Fitting a minibinder to a PadR family transcriptional regulator

A surface that mixes aromatic rings with charges of both signs asks a binder to cover nonpolar area without stranding polar groups. The site on this PadR family transcriptional regulator from Pseudonocardiaceae posed that problem, with several tyrosines set among basic and acidic side chains beside a loop containing glycine and proline. All structures and outcomes described here were computed, and none was tested by experiment.

Target sequence: MEISQLLKGVLDLAVLAVLREQDGYGYDVLRRLRQAGLDEVGDASVYGTLRRLYKAGLLTSYVVPSEEGPHRKYYSMNELGRQRLAEAGRTWHSFAKTMDDLLGEAA

Starting minibinder, 71 residues: SREYLEKLAEFLKNRLKENHPDVADRIVAARNALSGDDDEEIFEEIVRFLLFEIGEPKEFYEEVKEEAEAQ

Here is the predicted structure of the unmutated complex.
Amino acid sequence: MEISQLLKGVLDLAVLAVLREQDGYGYDVLRRLRQAGLDEVGDASVYGTLRRLYKAGLLTSYVVPSEEGPHRKYYSMNELGRQRLAEAGRTWHSFAKTMDDLLGEAA
Amino acid sequence: SREYLEKLAEFLKNRLKENHPDVADRIVAARNALSGDDDEEIFEEIVRFLLFEIGEPKEFYEEVKEEAEAQ
């Protein structure tokens, strides 16, 4: 299992968790992920994840204009997105418990 | 479009590497990682916010695009 594939699965969950707290635009979401400790997450991965979740119908979007900087395309988690986060969270808990048991008990 | 983004990323890198080498690296990495249908739109959004964060004027990206197109 490639570490990049594991990070991809975690990234979907992490992006939804960030948006649960507050709507965000791409750069903002990236910043919040890095502040939470996911320092290795790349710009393209975050923006691509947001676009993919949006195309899957889990997010809505709106634009806030700016005179001094780029306009901000915010993403907001809709009800399907909230359901996906809840499901992904349960899957993560089951996976994490299994891995903790294997690694701790194997030692 | 991919060829255009590679050229554009190279021009951005060259303009930024002396004073903002970490931003230059992120731009190149973003170019290399993009493979979706919206590559240009996503790349532009990434670049515009990175440039804004380091304080470059909003015209900077347009000027580099003009240079890349004039090649």

The binder initially met the target mainly through helix 3. Its I42, E45 and I46 surrounded target Y47, its F49 lay against target Y25, Y27, P70 and R72, and its E53 touched target Y27. Binder R48 and F52 leaned on the target loop around P70. Outside that helix, binder R26 formed a salt bridge with target D43, binder L34 met target A44, and binder D38 paired with target R51 and K55. Each trial was compared with the reference, meaning the best design up to that point.

Trial 1 made the mutation F52V, and the design ranked far lower than the reference. The phenylalanine on helix 3 had rested against target E68, G69 and P70, whereas valine kept no consistent contact. The short, branched side chain probably could not reach the loop that the ring had covered.

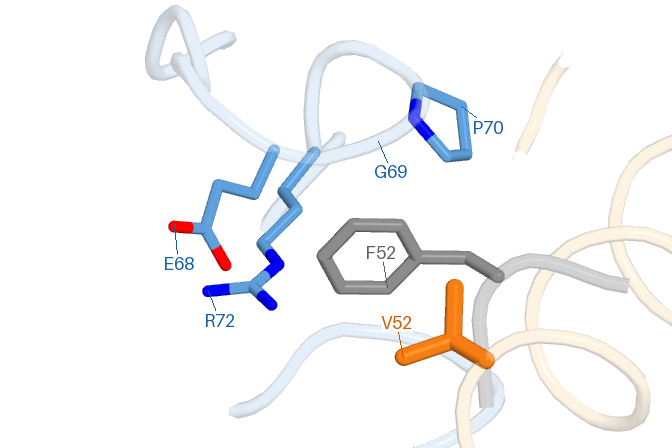
F52V beside target E68, G69, P70 and R72, with the old side chain in gray, the new one in orange and target residues in blue. Each close-up shows one of several predicted models, with close polar atoms joined by dashes; the discussion ignores those that don't recur across predictions.

Trial 2 combined R26S and R48Q, giving a much poorer predicted binder. R26 on helix 2 had paired with target D43, despite the nearby positive charge of target R34, and R48 on helix 3 had touched target P70. The variant could not be placed reliably on the target, and either mutation, or both, could have been responsible.

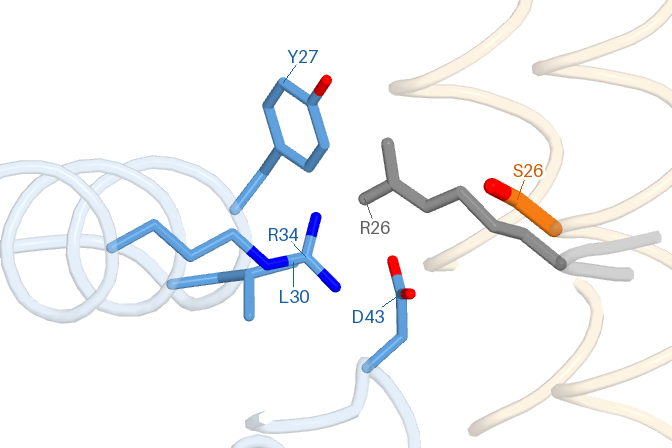
R26S with target Y27, L30, R34 and D43.

With A30L, trial 3 ranked lower. Alanine on helix 2 had only grazed target A44, and leucine made fuller contact. Binder E45 also gained a hydrogen bond to target Y47, and binder L50 reached target Y27. These added contacts did not explain the decline, although the larger side chain may have been awkward to accommodate.

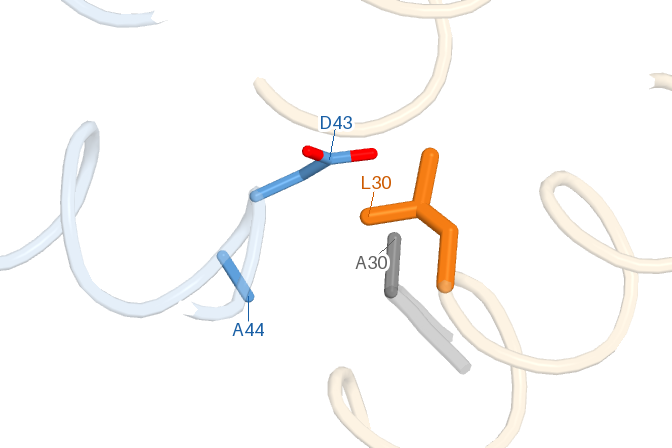
A30L with target D43 and A44.

Trial 4 introduced E53M and ranked far lower. Glutamate on helix 3 had lain against target Y27, but with methionine no dependable binding arrangement emerged. Methionine often sits well against aromatic rings, so the local contact offered no clear explanation.

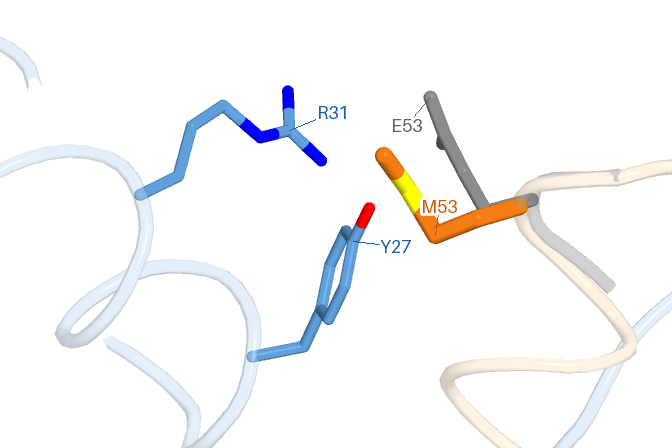
E53M, laid onto the earlier design's pose, with target Y27 and R31.

In trial 5, R26K and R48K produced a much poorer predicted binder. The arginines had contacted target D43 and P70, respectively, while the lysine variant had no well-defined placement. Because lysine preserves the positive charge, the result suggested that arginine's reach or its flat guanidinium group mattered at one or both positions.

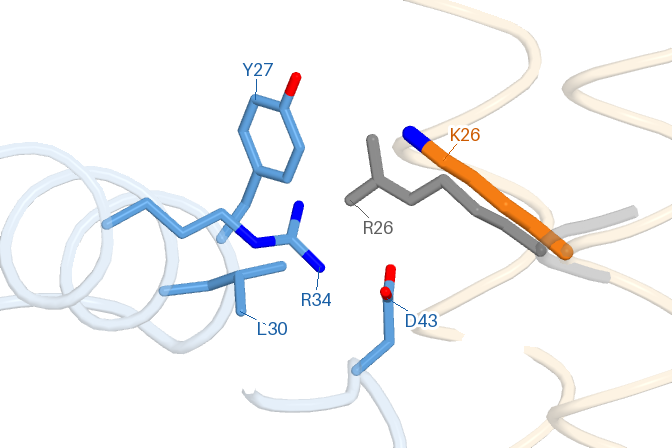
R26K with target Y27, L30, R34 and D43.

Trial 6 tested E53H, which ranked higher and became the reference. Histidine lay against target Y27, just as glutamate had. Its compact, polar ring may have fitted the tyrosine better than the flexible chains of glutamate or methionine did.

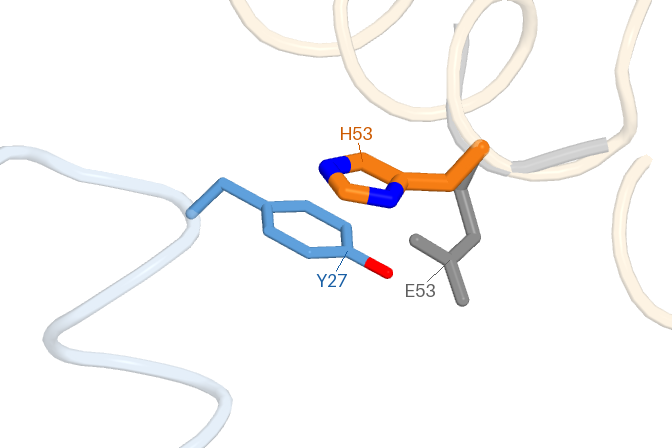
E53H with target Y27.

A33V and I42Q, made together in trial 7, ranked far lower. A33 on helix 2 had just brushed target A44, and I42 on helix 3 had sat against target Y47. The variant's position on the target was uncertain. Crowding by valine and loss of a nonpolar partner for the tyrosine were both plausible causes, which this trial could not separate.

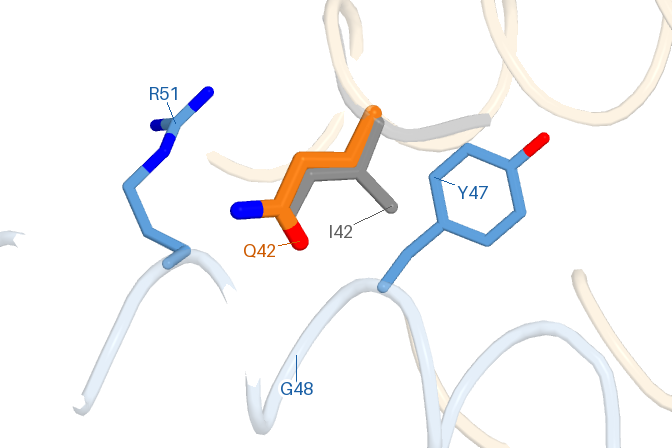
I42Q, laid onto the earlier design's pose, with target Y47, G48 and R51.

Trial 8 paired E45D with I46Q, and the result was a much poorer predicted binder. Both original helix 3 residues had touched target Y47, and I46 had also met target D43. No trustworthy arrangement was found for the variant. Shortening one side chain and making its neighbor polar may have spoiled the fit around the tyrosine, but neither mutation was tested alone.

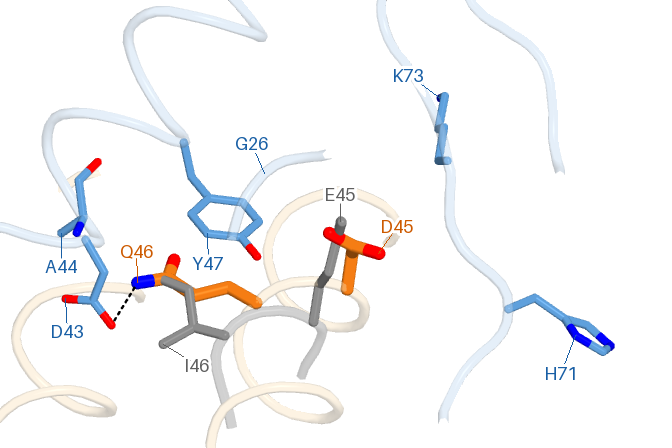
I46Q and E45D with target residues including D43, A44, Y47 and K73.

Trial 9 made F49D, yielding a better predicted binder that became the reference, with H53 retained. Phenylalanine on helix 3 had contacted target Y25, Y27, P70 and R72. Aspartate kept the first two, gave up the others, and both touched and hydrogen bonded to target Y47. A tyrosine offers a hydroxyl donor as well as a ring, so a carboxylate can suit a site that looks aromatic.

The effects extended across the interface. Binder E45 gained contact with target K73 and a hydrogen bond to target Y75, binder R26 settled against target D43, and binder F52 left target E68, G69 and P70. The improvement probably reflected this wider adjustment along with the aspartate's own bond.

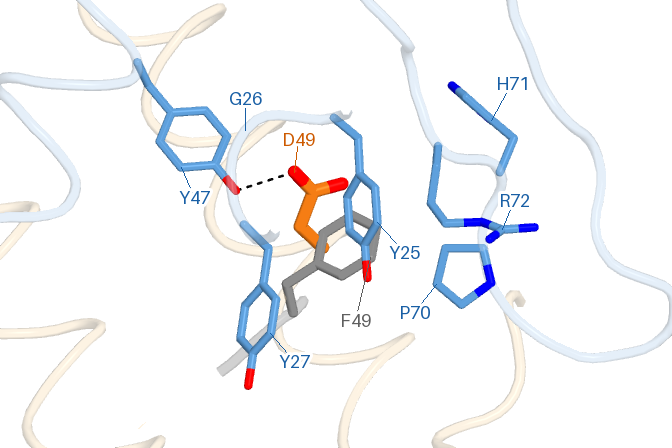
F49D with target residues including Y25, Y27, Y47, P70 and R72.

The mutation in trial 10, D38L, ranked about level with the reference and was not kept. Aspartate in this binder loop had formed salt bridges with target R51 and K55. Leucine found no lasting partner, and binder R26 lost its close fit against target D43. Those loop salt bridges apparently contributed little overall, as is common where water competes for charged groups.

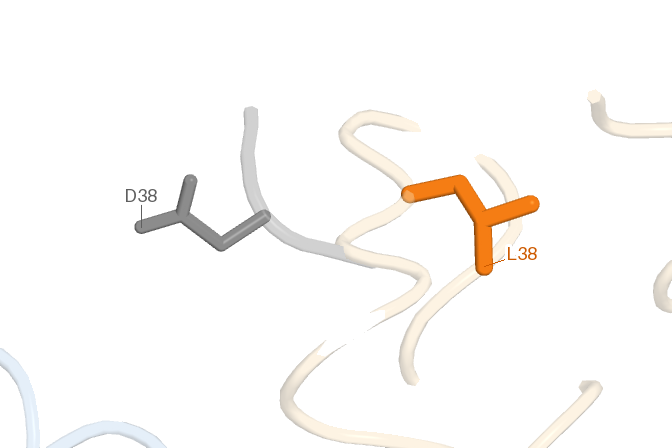
D38L, with the old binder laid onto the new pose and no target residue near enough to draw.

Trial 11 introduced P57Y and ranked lower. Proline in the loop after helix 3 had only skimmed target E68 and G69, while tyrosine rested against E68. Binder F52 shifted from target S66 to P70, and binder R26 and E45 no longer fitted closely against target D43 and Y75, respectively. Replacing the rigid proline may have bought a local contact at the expense of the wider fit.

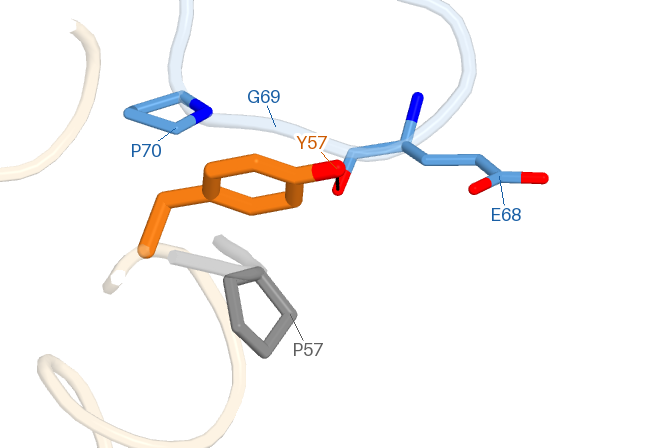
P57Y with target E68, G69 and P70.

Trial 12 combined E41I and E56Y; the design ranked higher, and both mutations joined the reference. On helix 3, isoleucine gave up glutamate's salt bridge with target R51 but stayed against that arginine, whose carbon chain can suit a nonpolar neighbor. At binder loop position 56, both side chains made only glancing contact with target E68, G69 and P70. The contacts did not explain the gain, and neither mutation could be credited alone.

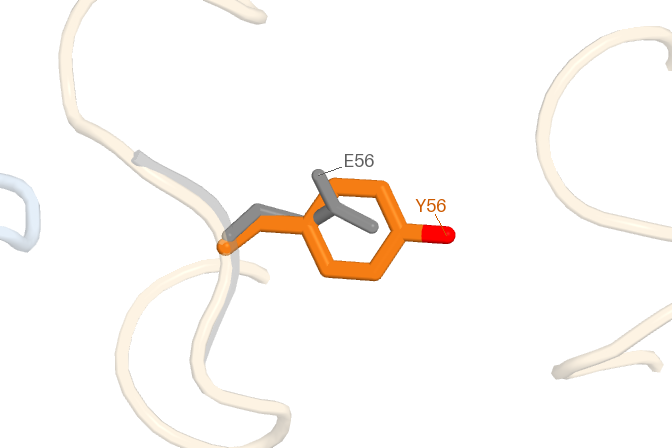
E56Y, with no target residue near enough to draw.

In trial 13, D49M gave a much poorer predicted binder. Methionine still touched target Y25 and Y27 and reached P70, but the contact and hydrogen bond with target Y47 disappeared. Binder F52 returned to target G69 and P70, binder I41 lost target R51, and binder E45 lost target K73 and its hydrogen bond to target Y75. This undid much of the adjustment seen with F49D, supporting the inference that aspartate organized the interface in a way that neither nonpolar residue did.

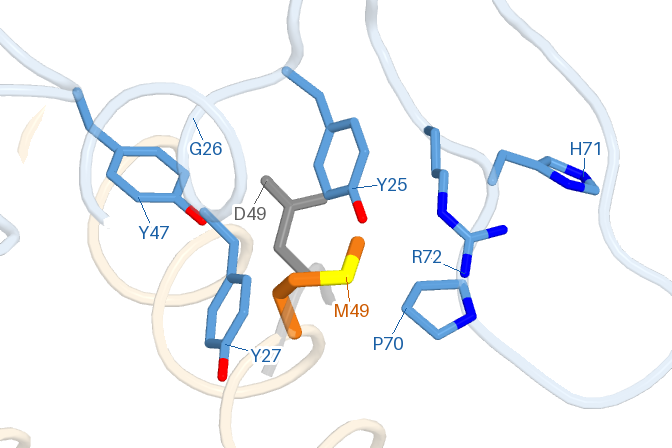
D49M with target residues including Y25, Y27, Y47 and P70.

Trial 14 made H53I and K58V, which left the ranking essentially unchanged and were not carried forward. In the reference, H53 by then hydrogen bonded to target Y27; isoleucine kept the contact without the bond. In the binder loop, valine lost lysine's hydrogen bond to the target S66 backbone and touched target P70 instead of G69, but preserved the backbone-to-backbone bond with target E68. New contacts from binder R26 to target Y27 and binder L51 to target P70 may have offset the losses.

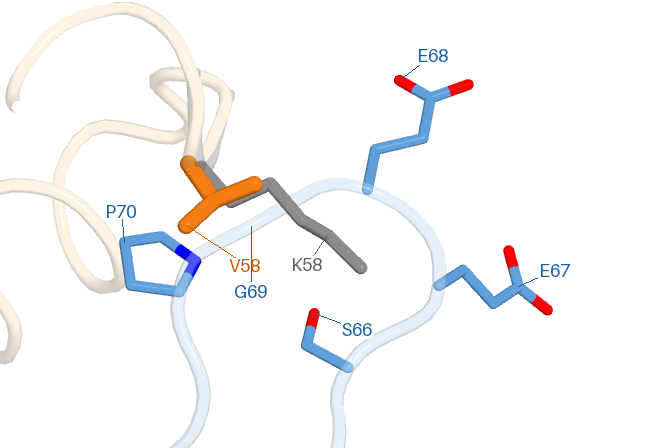
K58V with the target loop from S66 to P70.

With A30F, trial 15 ranked far lower. Alanine had made only light contact with target D43 and A44, and the phenylalanine variant could not be positioned with any certainty. Together with the leucine result, this suggested that there was little room at this point on helix 2.

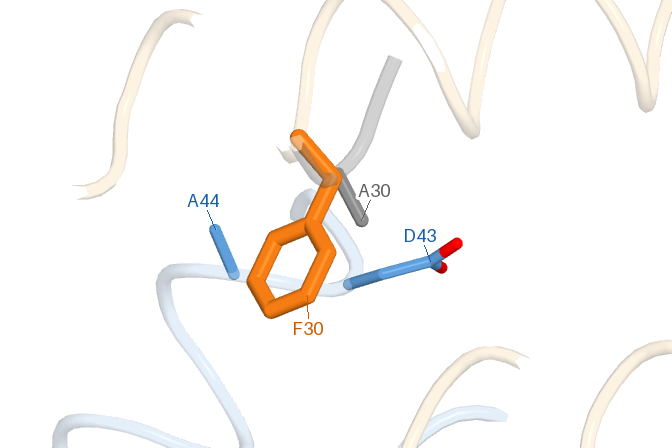
A30F with target D43 and A44.

Trial 16 tested K58R, a comparable predicted binder, so the reference stood. Arginine retained the hydrogen bonds with the backbone of target S66 and E68, added others to the backbone of E67 and G69, and leaned on E68 instead of G69. The extra bonds brought no evident benefit, perhaps because they replaced bonds to water.

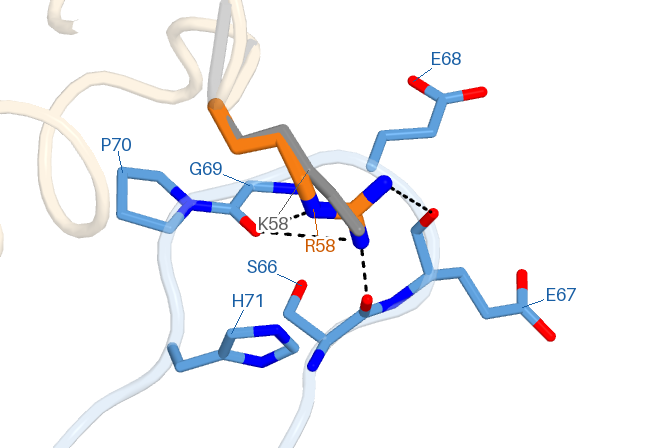
K58R with the target loop from S66 to H71.

The best design overall was the one from trial 12. It carried E41I, F49D, E53H and E56Y, ranked far higher than the starting design, and had an interface that was predicted with confidence.

Final sequence: SREYLEKLAEFLKNRLKENHPDVADRIVAARNALSGDDDEIIFEEIVRDLLFHIGYPKEFYEEVKEEAEAQ

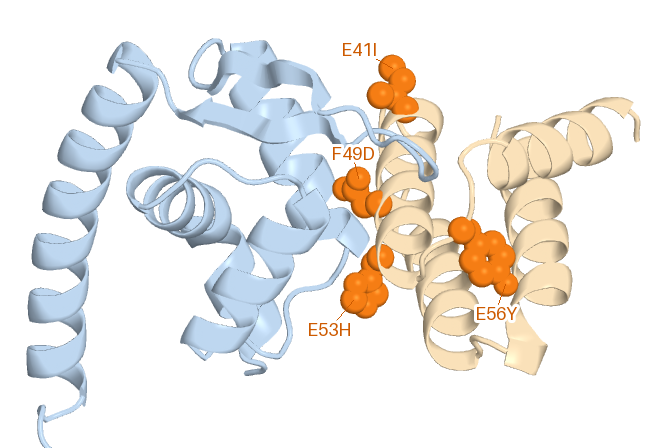
The whole final complex, with the target in pale blue, the binder in pale orange and the side chains that differ from the start as orange spheres.

For this target, the predictions favored a helix that engaged both the rings and the hydroxyl groups of the tyrosines. The clearest preference was for aspartate at binder position 49, hydrogen bonded to target Y47, over phenylalanine or methionine. Around it, binder I42 and I46 gave target Y47 nonpolar cover, binder L50 met target Y27, and binder E45 reached target K73 and Y75, although their individual contributions were not isolated. Histidine was favored at binder position 53, with isoleucine tolerated alongside K58V. Binder I41 and Y56 were favored as a pair.

The predictions also favored keeping a large ring at binder position 52, a small side chain at 30, proline at 57, and the arginines at 26 and 48, which were only changed together. Binder positions 38 and 58 were more forgiving. The changes to avoid were bulk at position 30, methionine at 49 or 53, and the paired mutations that put glutamine in place of an isoleucine beside target Y47.